Swapping side chains in a nanobody against elongation factor P

The target was elongation factor P from Alphaproteobacteria, possibly a single domain of it.

Target sequence: MSTLPIGTYTCELPGDAGGAPGKLVPEYEFRIVNSSSYKAGGIRGSYLFVGDRVTMTGGKHKGLKLHRISSNFLRQVKDDGRDGEMRCVLSAHN

Starting nanobody, numbered sequentially along its chain: QVQLVESGGGLVQAGGSLRLSCAASGFTDSVWRMEWYRQAPGKEREGLAYIYSSGHGTRYADSVKGRFTISRDNAKNTVYLQMNSLKPEDTAVYYCNVQEKISEDTRRSYWGQGTQVTVSA

Folding the sequences together gives this model.
């Protein structure tokens, strides 16, 4: 099965009605560094990637759950298990 | 010095196609996100599409989804807007915008001069 691509993921909410297509949420930004680790806010954390589900298990975003929609596109998972409005997309290969 | 040079605008019949280009130069850091906007007379500027340096994370305004395609060539630091199935309501000045990421919390934005697109019935 595919792995979560290494690089920086930029997170966005839907834009305002009639305005720009998306609104940045820079505080959720993270960088996947290998198959089990990410960095955010200068802090290295751990994550699990099982099936199409990603869970931040340590670090700045501990508890953040994401649903992989495609190889470079994740959506926040709310506490009730449904997909939320925030998407995180691979924005840079680094 | 930063320069954004837009090209590819012009007059086209409804149903036709145009390809806009915006060449960006003078950046010392990676050009993080490149975007297209348009503004018709008497209307507010409308954000149309953007694309990240990865080539991913594209998003489109509903008014152009399915008809317009954004792409970029990082070797040339150039963003393109392929416009198909053009309608008279697409008539506007089209602007590119380039976002430079300075830090995690700070971005700097640059605008091109604009290029006129006129779609006749």
């Amino acid at each position: 099965m595919s792995t979560l691509p290494i690089g920086t993921y930029t997170c966005e909410l839907p834009g305002d009605a009639g305005g720009a297509p998306g609104k940045l949420v820079p505080e959720y930004e993270f960088r996947i560094v290998n198959s089990s680790s990410y960095k955010a806010g200068g802090i290295r954390g751990s994550y699990l990637f099982v099936g199409d589900r990603v869970t931040m298990t340590g670090g700045k975003h501990k508890g953040l759950k994401l649903h992989r929609i495609s190889s470079n596109f994740l959506r926040q998972v709310k506490d009730d298990g449904r997909d939320g409005e925030m998407r995180c997309v691979l924005s840079a290969h680094n | 010095q930063v320069q954004l040079v837009e090209s590819g605008g012009g007059l086209v019949q409804a149903g036709g196609s145009l390809r806009l280009s915006c060449a960006a130069s003078g950046f010392t850091d990676s050009v993080w996100r490149m975007e297209w906007y348009r503004q018709a007379p008497g209307k507010e500027r409308e954000g149309l599409a953007y694309i990240y340096s990865s080539g991913h994370g594209t998003r489109y305004a509903d008014s152009v989804k399915g008809r317009f395609t954004i792409s970029r060539d990082n070797a040339k630091n150039t963003v393109y807007l392929q416009m198909n199935s053009l309608k008279p309501e697409d008539t506007a000045v089209y602007y590119c915008n380039v976002q430079e990421k300075i830090s995690e919390d700070t971005r700097r934005s640059y605008w091109g001069q604009g290029t006129q697109v006129t779609v006749s019935a």

All structures here were computed rather than measured, and each change in binding reflects how a structure prediction model rated that mutant's interface.

The first mutant combined Y50L and Y52T in the nanobody's CDR2, and it was predicted to bind far more weakly than the starting design. Both tyrosines had hydrogen-bonded to the target's E12, while Y50 lay against target P21 and G22, and Y52 against target T10, V89 and S91. The mutant could not be placed reliably on the target. Leucine has no hydroxyl and threonine has little reach, so the pair probably left E12 short of partners.

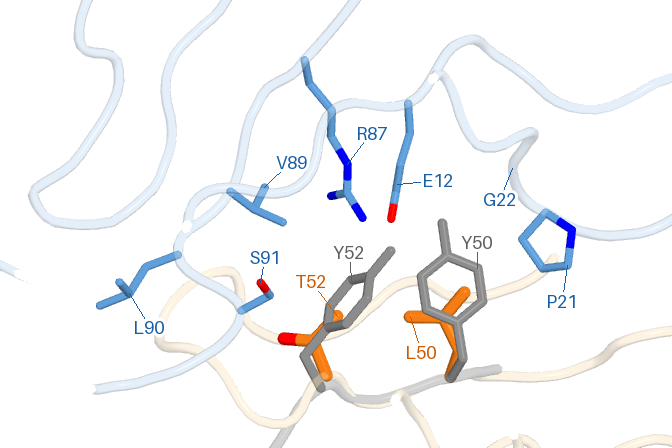
Y50L and Y52T laid onto the earlier design's pose near target E12, P21, V89 and S91, with old side chains gray, new ones orange and target residues blue. Throughout, dashed lines are the polar contacts of just the one model drawn; the discussion ignores those that don't recur across predictions.

Pairing G47A in the framework with S53G in CDR2 was predicted to be harmless, and the starting design was kept. Binder position 47 only grazed target P21 with either residue. S53 had hydrogen-bonded to the backbone of target S91, whereas glycine merely brushed it. That serine therefore seemed dispensable, at least in this pairing.

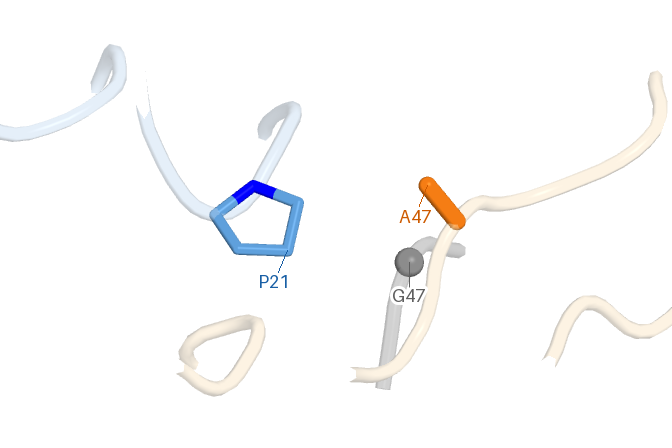
G47A beside target P21.

The swap D29F, in CDR1, had a strongly negative predicted effect. Binder D29 had made no steady contact with the target, yet the mutant had no dependable binding position. The contacts did not explain this, although a large hydrophobic ring might have disturbed the loop's shape.

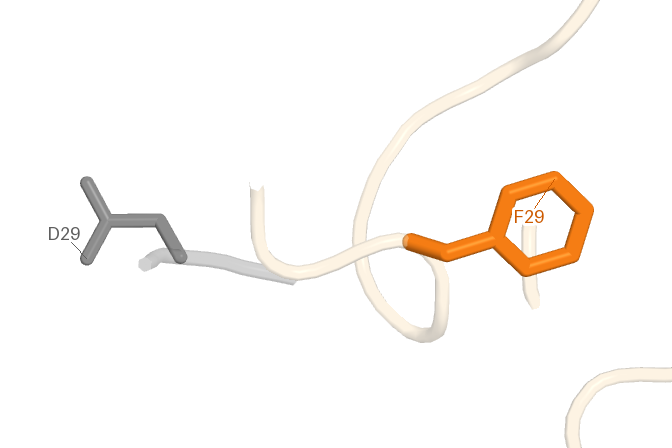
D29F laid onto the earlier design's pose, with no target residue close enough to be drawn.

With K101E in CDR3, predicted affinity was much lower. The lysine had formed a salt bridge with target E29, and glutamate put a negative charge beside that same acid. Binder R59 also lost its contact with target P21. Trading attraction for repulsion was the likely cause.

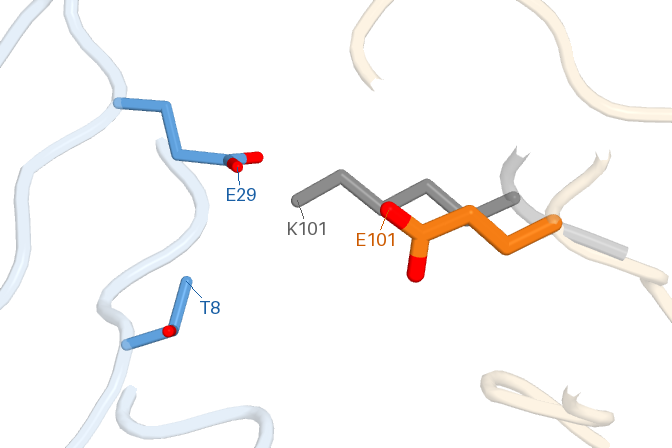
K101E with target T8 and E29.

K101R, at the same position, was predicted to bind more tightly and became the best design so far. Arginine kept the salt bridge to target E29 and also rested against that residue, which its broad, flat charged group may have made easier. Contacts shifted in CDR1 too: binder S30 gained a hydrogen bond to target N94, and V31 settled against target T8 and A92, while W32 left target T10 and L24.

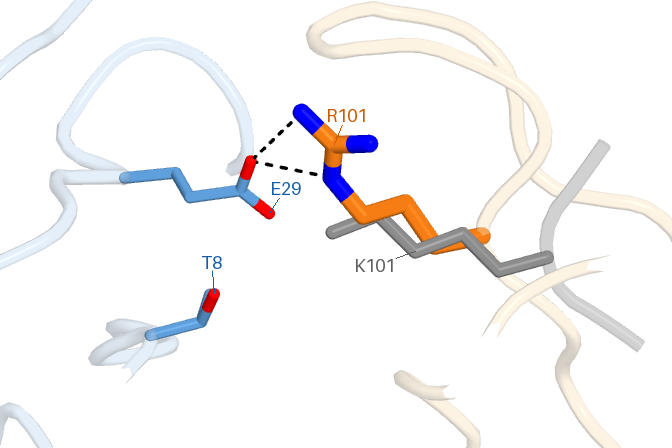
K101R with target T8 and E29.

On that R101 background, S53F in CDR2 was predicted to be very harmful. The serine's hydrogen bond to the backbone of target S91 gave way to a glancing contact, and the binder's S30 and R33 lost their bonds to target N94 and E12. Since glycine had been tolerated here earlier, the ring's bulk was a likelier culprit than the missing hydroxyl.

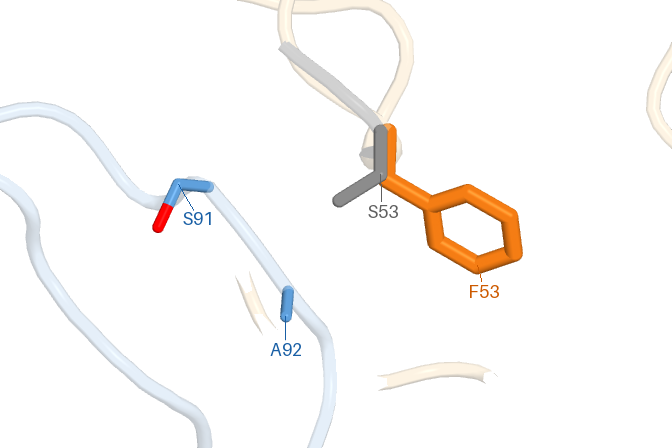
S53F next to target S91 and A92.

A mutant carrying E46S in the framework and S53Y in CDR2 was predicted to bind much more weakly than the best design so far. Binder E46 had only skimmed target G18, and serine made no steady contact. Y53 lost the hydrogen bond to target S91, and the binder's S30 and V31 gave up their recently gained contacts. The two swaps could not be separated, but the resemblance to S53F suggested that position 53 had little room for a ring.

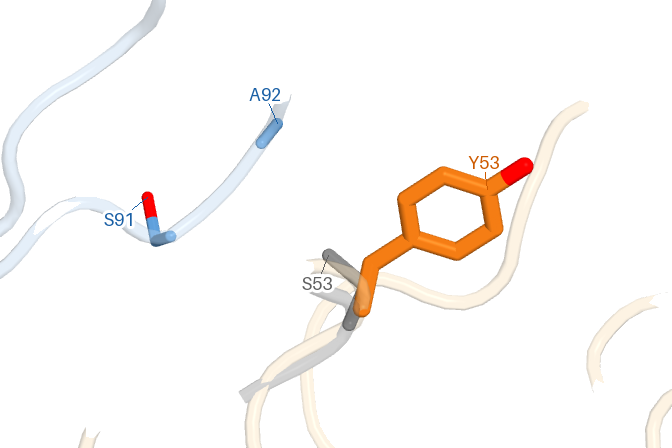
S53Y next to target S91 and A92.

For Y50F in CDR2 together with R101I in CDR3, predicted affinity was far lower. Binder Y50 had been hydrogen-bonding to target E12 and R87, and R101 had held the salt bridge to target E29. No trustworthy complex emerged for the mutant. Phenylalanine lacks the hydroxyl and isoleucine the charge, so either loss, or both, could have been responsible.

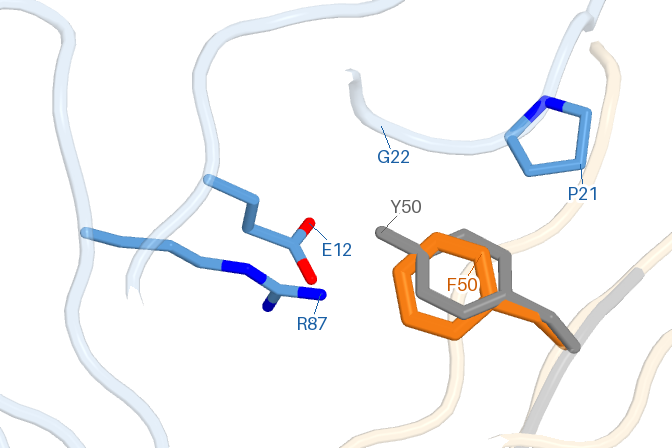
Y50F laid onto the earlier design's pose, near target E12, P21, G22 and R87.

The CDR3 swaps E104L and R107K together had a negative predicted effect. Binder E104 had hydrogen-bonded to the backbone of target G41 and paired with target K60, whereas leucine simply leaned on target E29. R107 had lain against target L24 and formed a salt bridge with E29, but lysine kept only a faint touch on L24. Conserving the positive charge had not been enough to conserve the salt bridge.

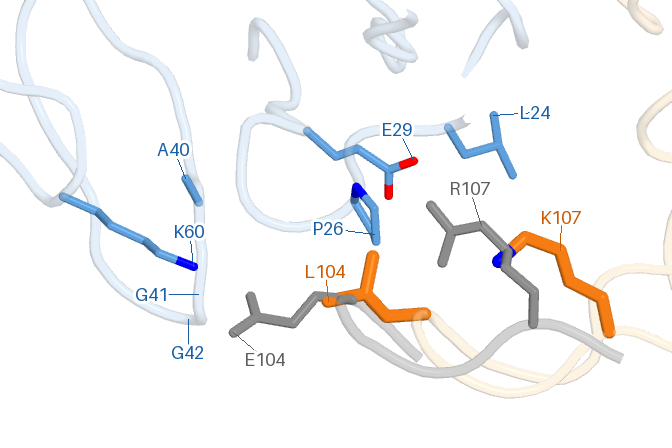
E104L and R107K among target L24, E29, G41 and K60.

Making both S53G and S54G in CDR2 was predicted to weaken binding severely. Binder S53 and S54 had hydrogen-bonded to the target's backbone at L90 and S91, with S54 also nestled against target H93. The model could not settle on a placement for the mutant. S53G had been harmless in an earlier pairing, so suspicion fell on losing S54 or on the flexibility of consecutive glycines.

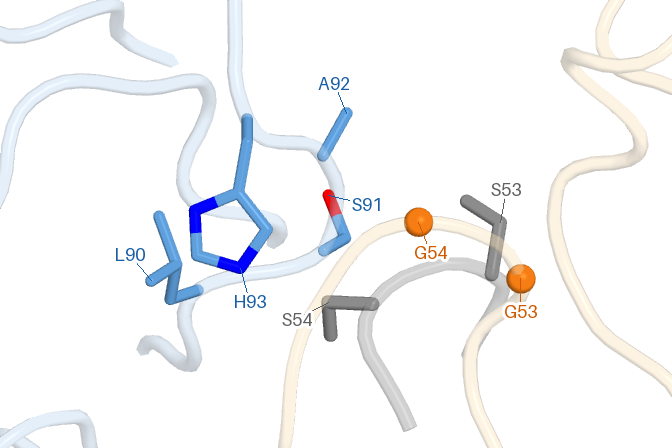
S53G and S54G along target L90, S91, A92 and H93.

E46T in the framework, combined with S54W in CDR2, was predicted to be highly harmful. Here too the binder's position on the target became uncertain. Binder E46 had hardly met the target, while S54 had sat close enough to bond backbone to backbone with target S91. Tryptophan plausibly crowded that close approach, though it was not tried alone.

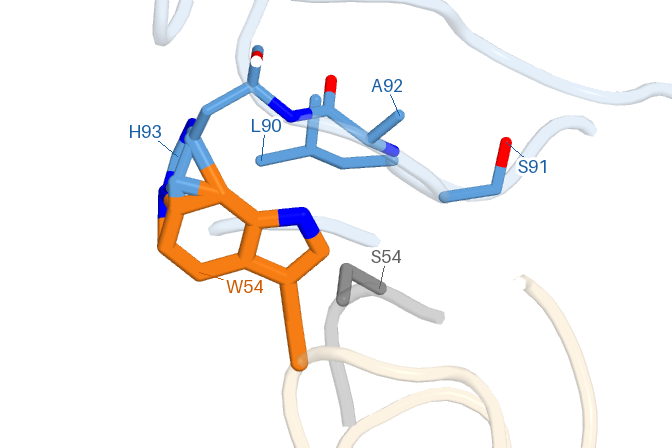
S54W along target L90, S91, A92 and H93.

The mutant with Y50K in CDR2 and R107K in CDR3 was predicted to bind more weakly. Binder K50 replaced the tyrosine's hydrogen bond to target E12 with a salt bridge, but it also brought a positive charge near target R87. Binder R33 lost its own bridge to E12, and K107 held neither target L24 nor E29. The new salt bridge may thus have only displaced an existing one, with R107K possibly adding to the cost.

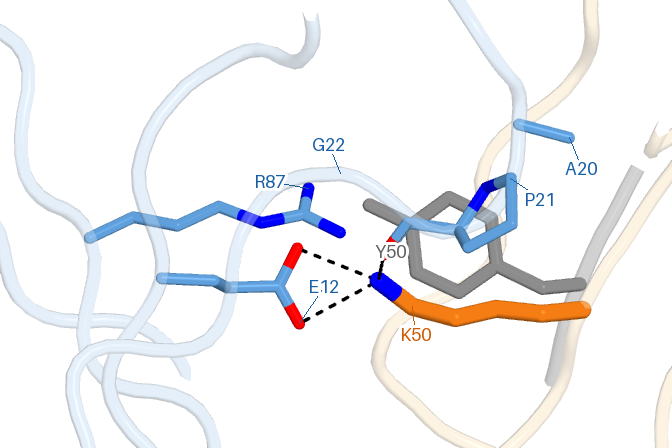
Y50K among target E12, P21, G22 and R87.

Y50Q on its own was predicted to be helpful, and it joined R101 in the best design so far. Glutamine kept the hydrogen bond to target E12 and the contact with P21, and it exchanged the bond to target R87 for one to the backbone of target G22. The binder's G47 and T58 also gained backbone hydrogen bonds to target G18 and R87. A slimmer, uncharged side chain may have let the surrounding residues seat better.

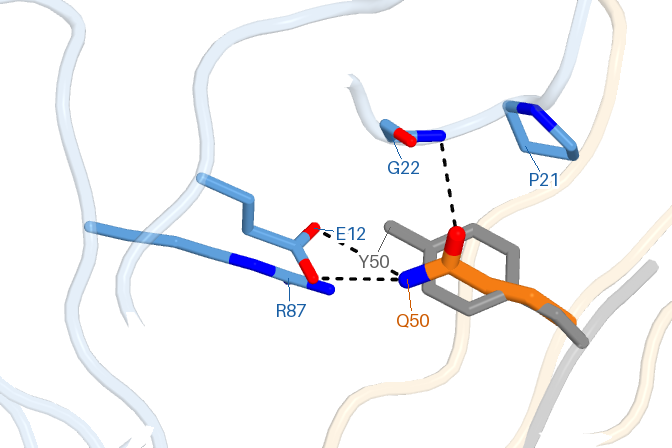
Y50Q among target E12, P21, G22 and R87.

When D29H and V31H were added in CDR1, predicted affinity was higher, and both swaps were carried forward. Binder H31 kept the valine's contacts with target T8 and A92 and added hydrogen bonds to target T10 and S91. Histidine can offer both a flat surface and polar atoms, which suits a patch rich in hydroxyls. H29, like the aspartate before it, had no steady target contact. The contacts pointed toward H31, but neither swap was tested separately.

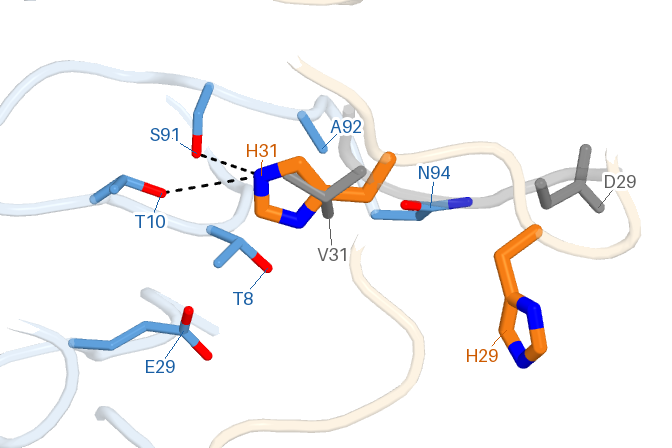
D29H and V31H with target T8, T10, S91 and A92.

The predicted effect of Q50R, in CDR2, was sharply negative. Arginine formed a salt bridge with target E12 but gave up the glutamine's contacts with target P21 and G22. Binder R33 lost its bonds to E12 and G22, and Y52 lost its bond to E12. As with lysine, a positive charge at position 50 appeared to compete with neighbors that already served this acid.

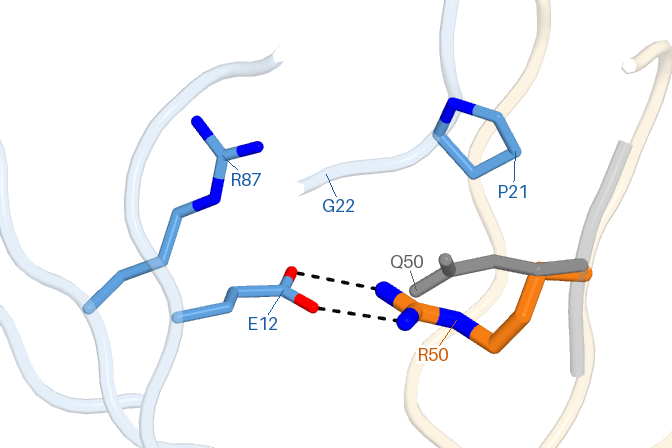
Q50R among target E12, P21, G22 and R87.

Restoring the original tyrosine with Q50Y was predicted to be harmful. Y50 kept the bonds to target E12 and G22 and also reached target A20 and R87. However, binder T58 lost its backbone bond to R87, and R59 lost its salt bridge to E12. The larger residue seemed to win its extra contacts at its neighbors' expense.

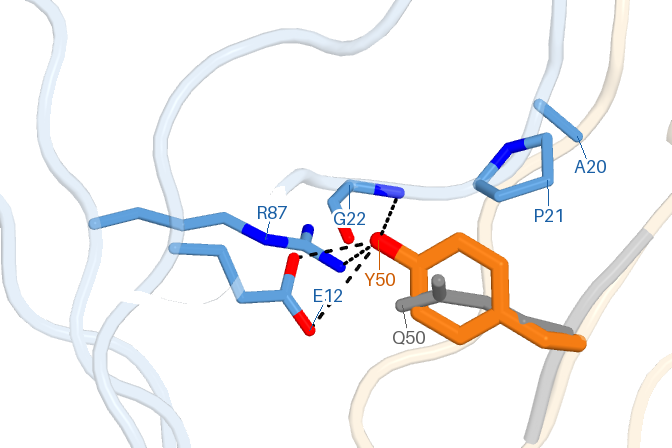
Q50Y among target E12, A20, P21, G22 and R87.

With E104W in CDR3, the nanobody was predicted to bind far more weakly. Binder E104 had sat near the like charge of target E29, but it had also hydrogen-bonded to the backbone of target G41, which tryptophan only rested against. Farther away, binder H31 left target T8, and G57 and T58 lost their backbone bonds to target R87. The lost bond and added bulk may have shifted the whole binder, outweighing any relief from repulsion.

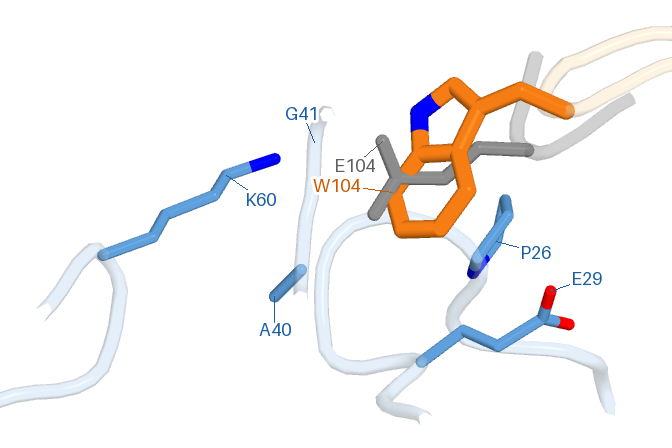
E104W near target E29, A40, G41 and K60.

The best design overall carried D29H, V31H, Y50Q and K101R. It was predicted to bind much more tightly than the starting nanobody, and its interface was modelled with confidence.

Final sequence: QVQLVESGGGLVQAGGSLRLSCAASGFTHSHWRMEWYRQAPGKEREGLAQIYSSGHGTRYADSVKGRFTISRDNAKNTVYLQMNSLKPEDTAVYYCNVQERISEDTRRSYWGQGTQVTVSA

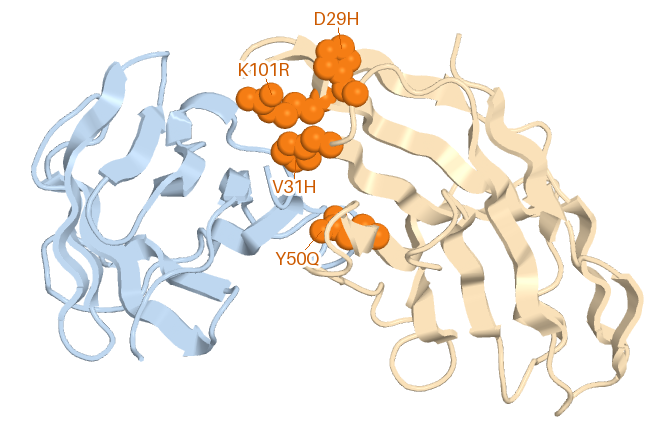
The whole final complex, with the target pale blue, the binder pale orange and the side chains that differ from the start shown as orange spheres.

Taken together, the predictions favored a binder that surrounded target E12 with R33, Y52, R59 and a neutral, polar side chain at position 50. Glutamine did best there, reaching the target's P21 and G22 as well. Tyrosine was less favorable, and mutants with a positive or purely hydrophobic residue at that position all fared poorly, though of those only arginine was tried alone.

Along the target strand around L90 and S91, the predictions favored small residues at binder positions 53 and 54, with serine able to bond to the target's backbone. Aromatic rings there, or glycine at both, were features to avoid. Nearby, histidine at binder position 31 suited target T8, T10 and S91, in a design that also carried H29. Phenylalanine at position 29 was disfavored despite lying outside the contacts.

Around target E29, the predictions favored positive charge, with arginine over lysine at binder position 101 and, less certainly, at 107. An acid at 101 was strongly disfavored, yet glutamate at 104, which could bond to target G41, fared better than the mutants with hydrophobic replacements. Across the interface, they favored polar side chains that made their own contacts while leaving their neighbors' bonds in place.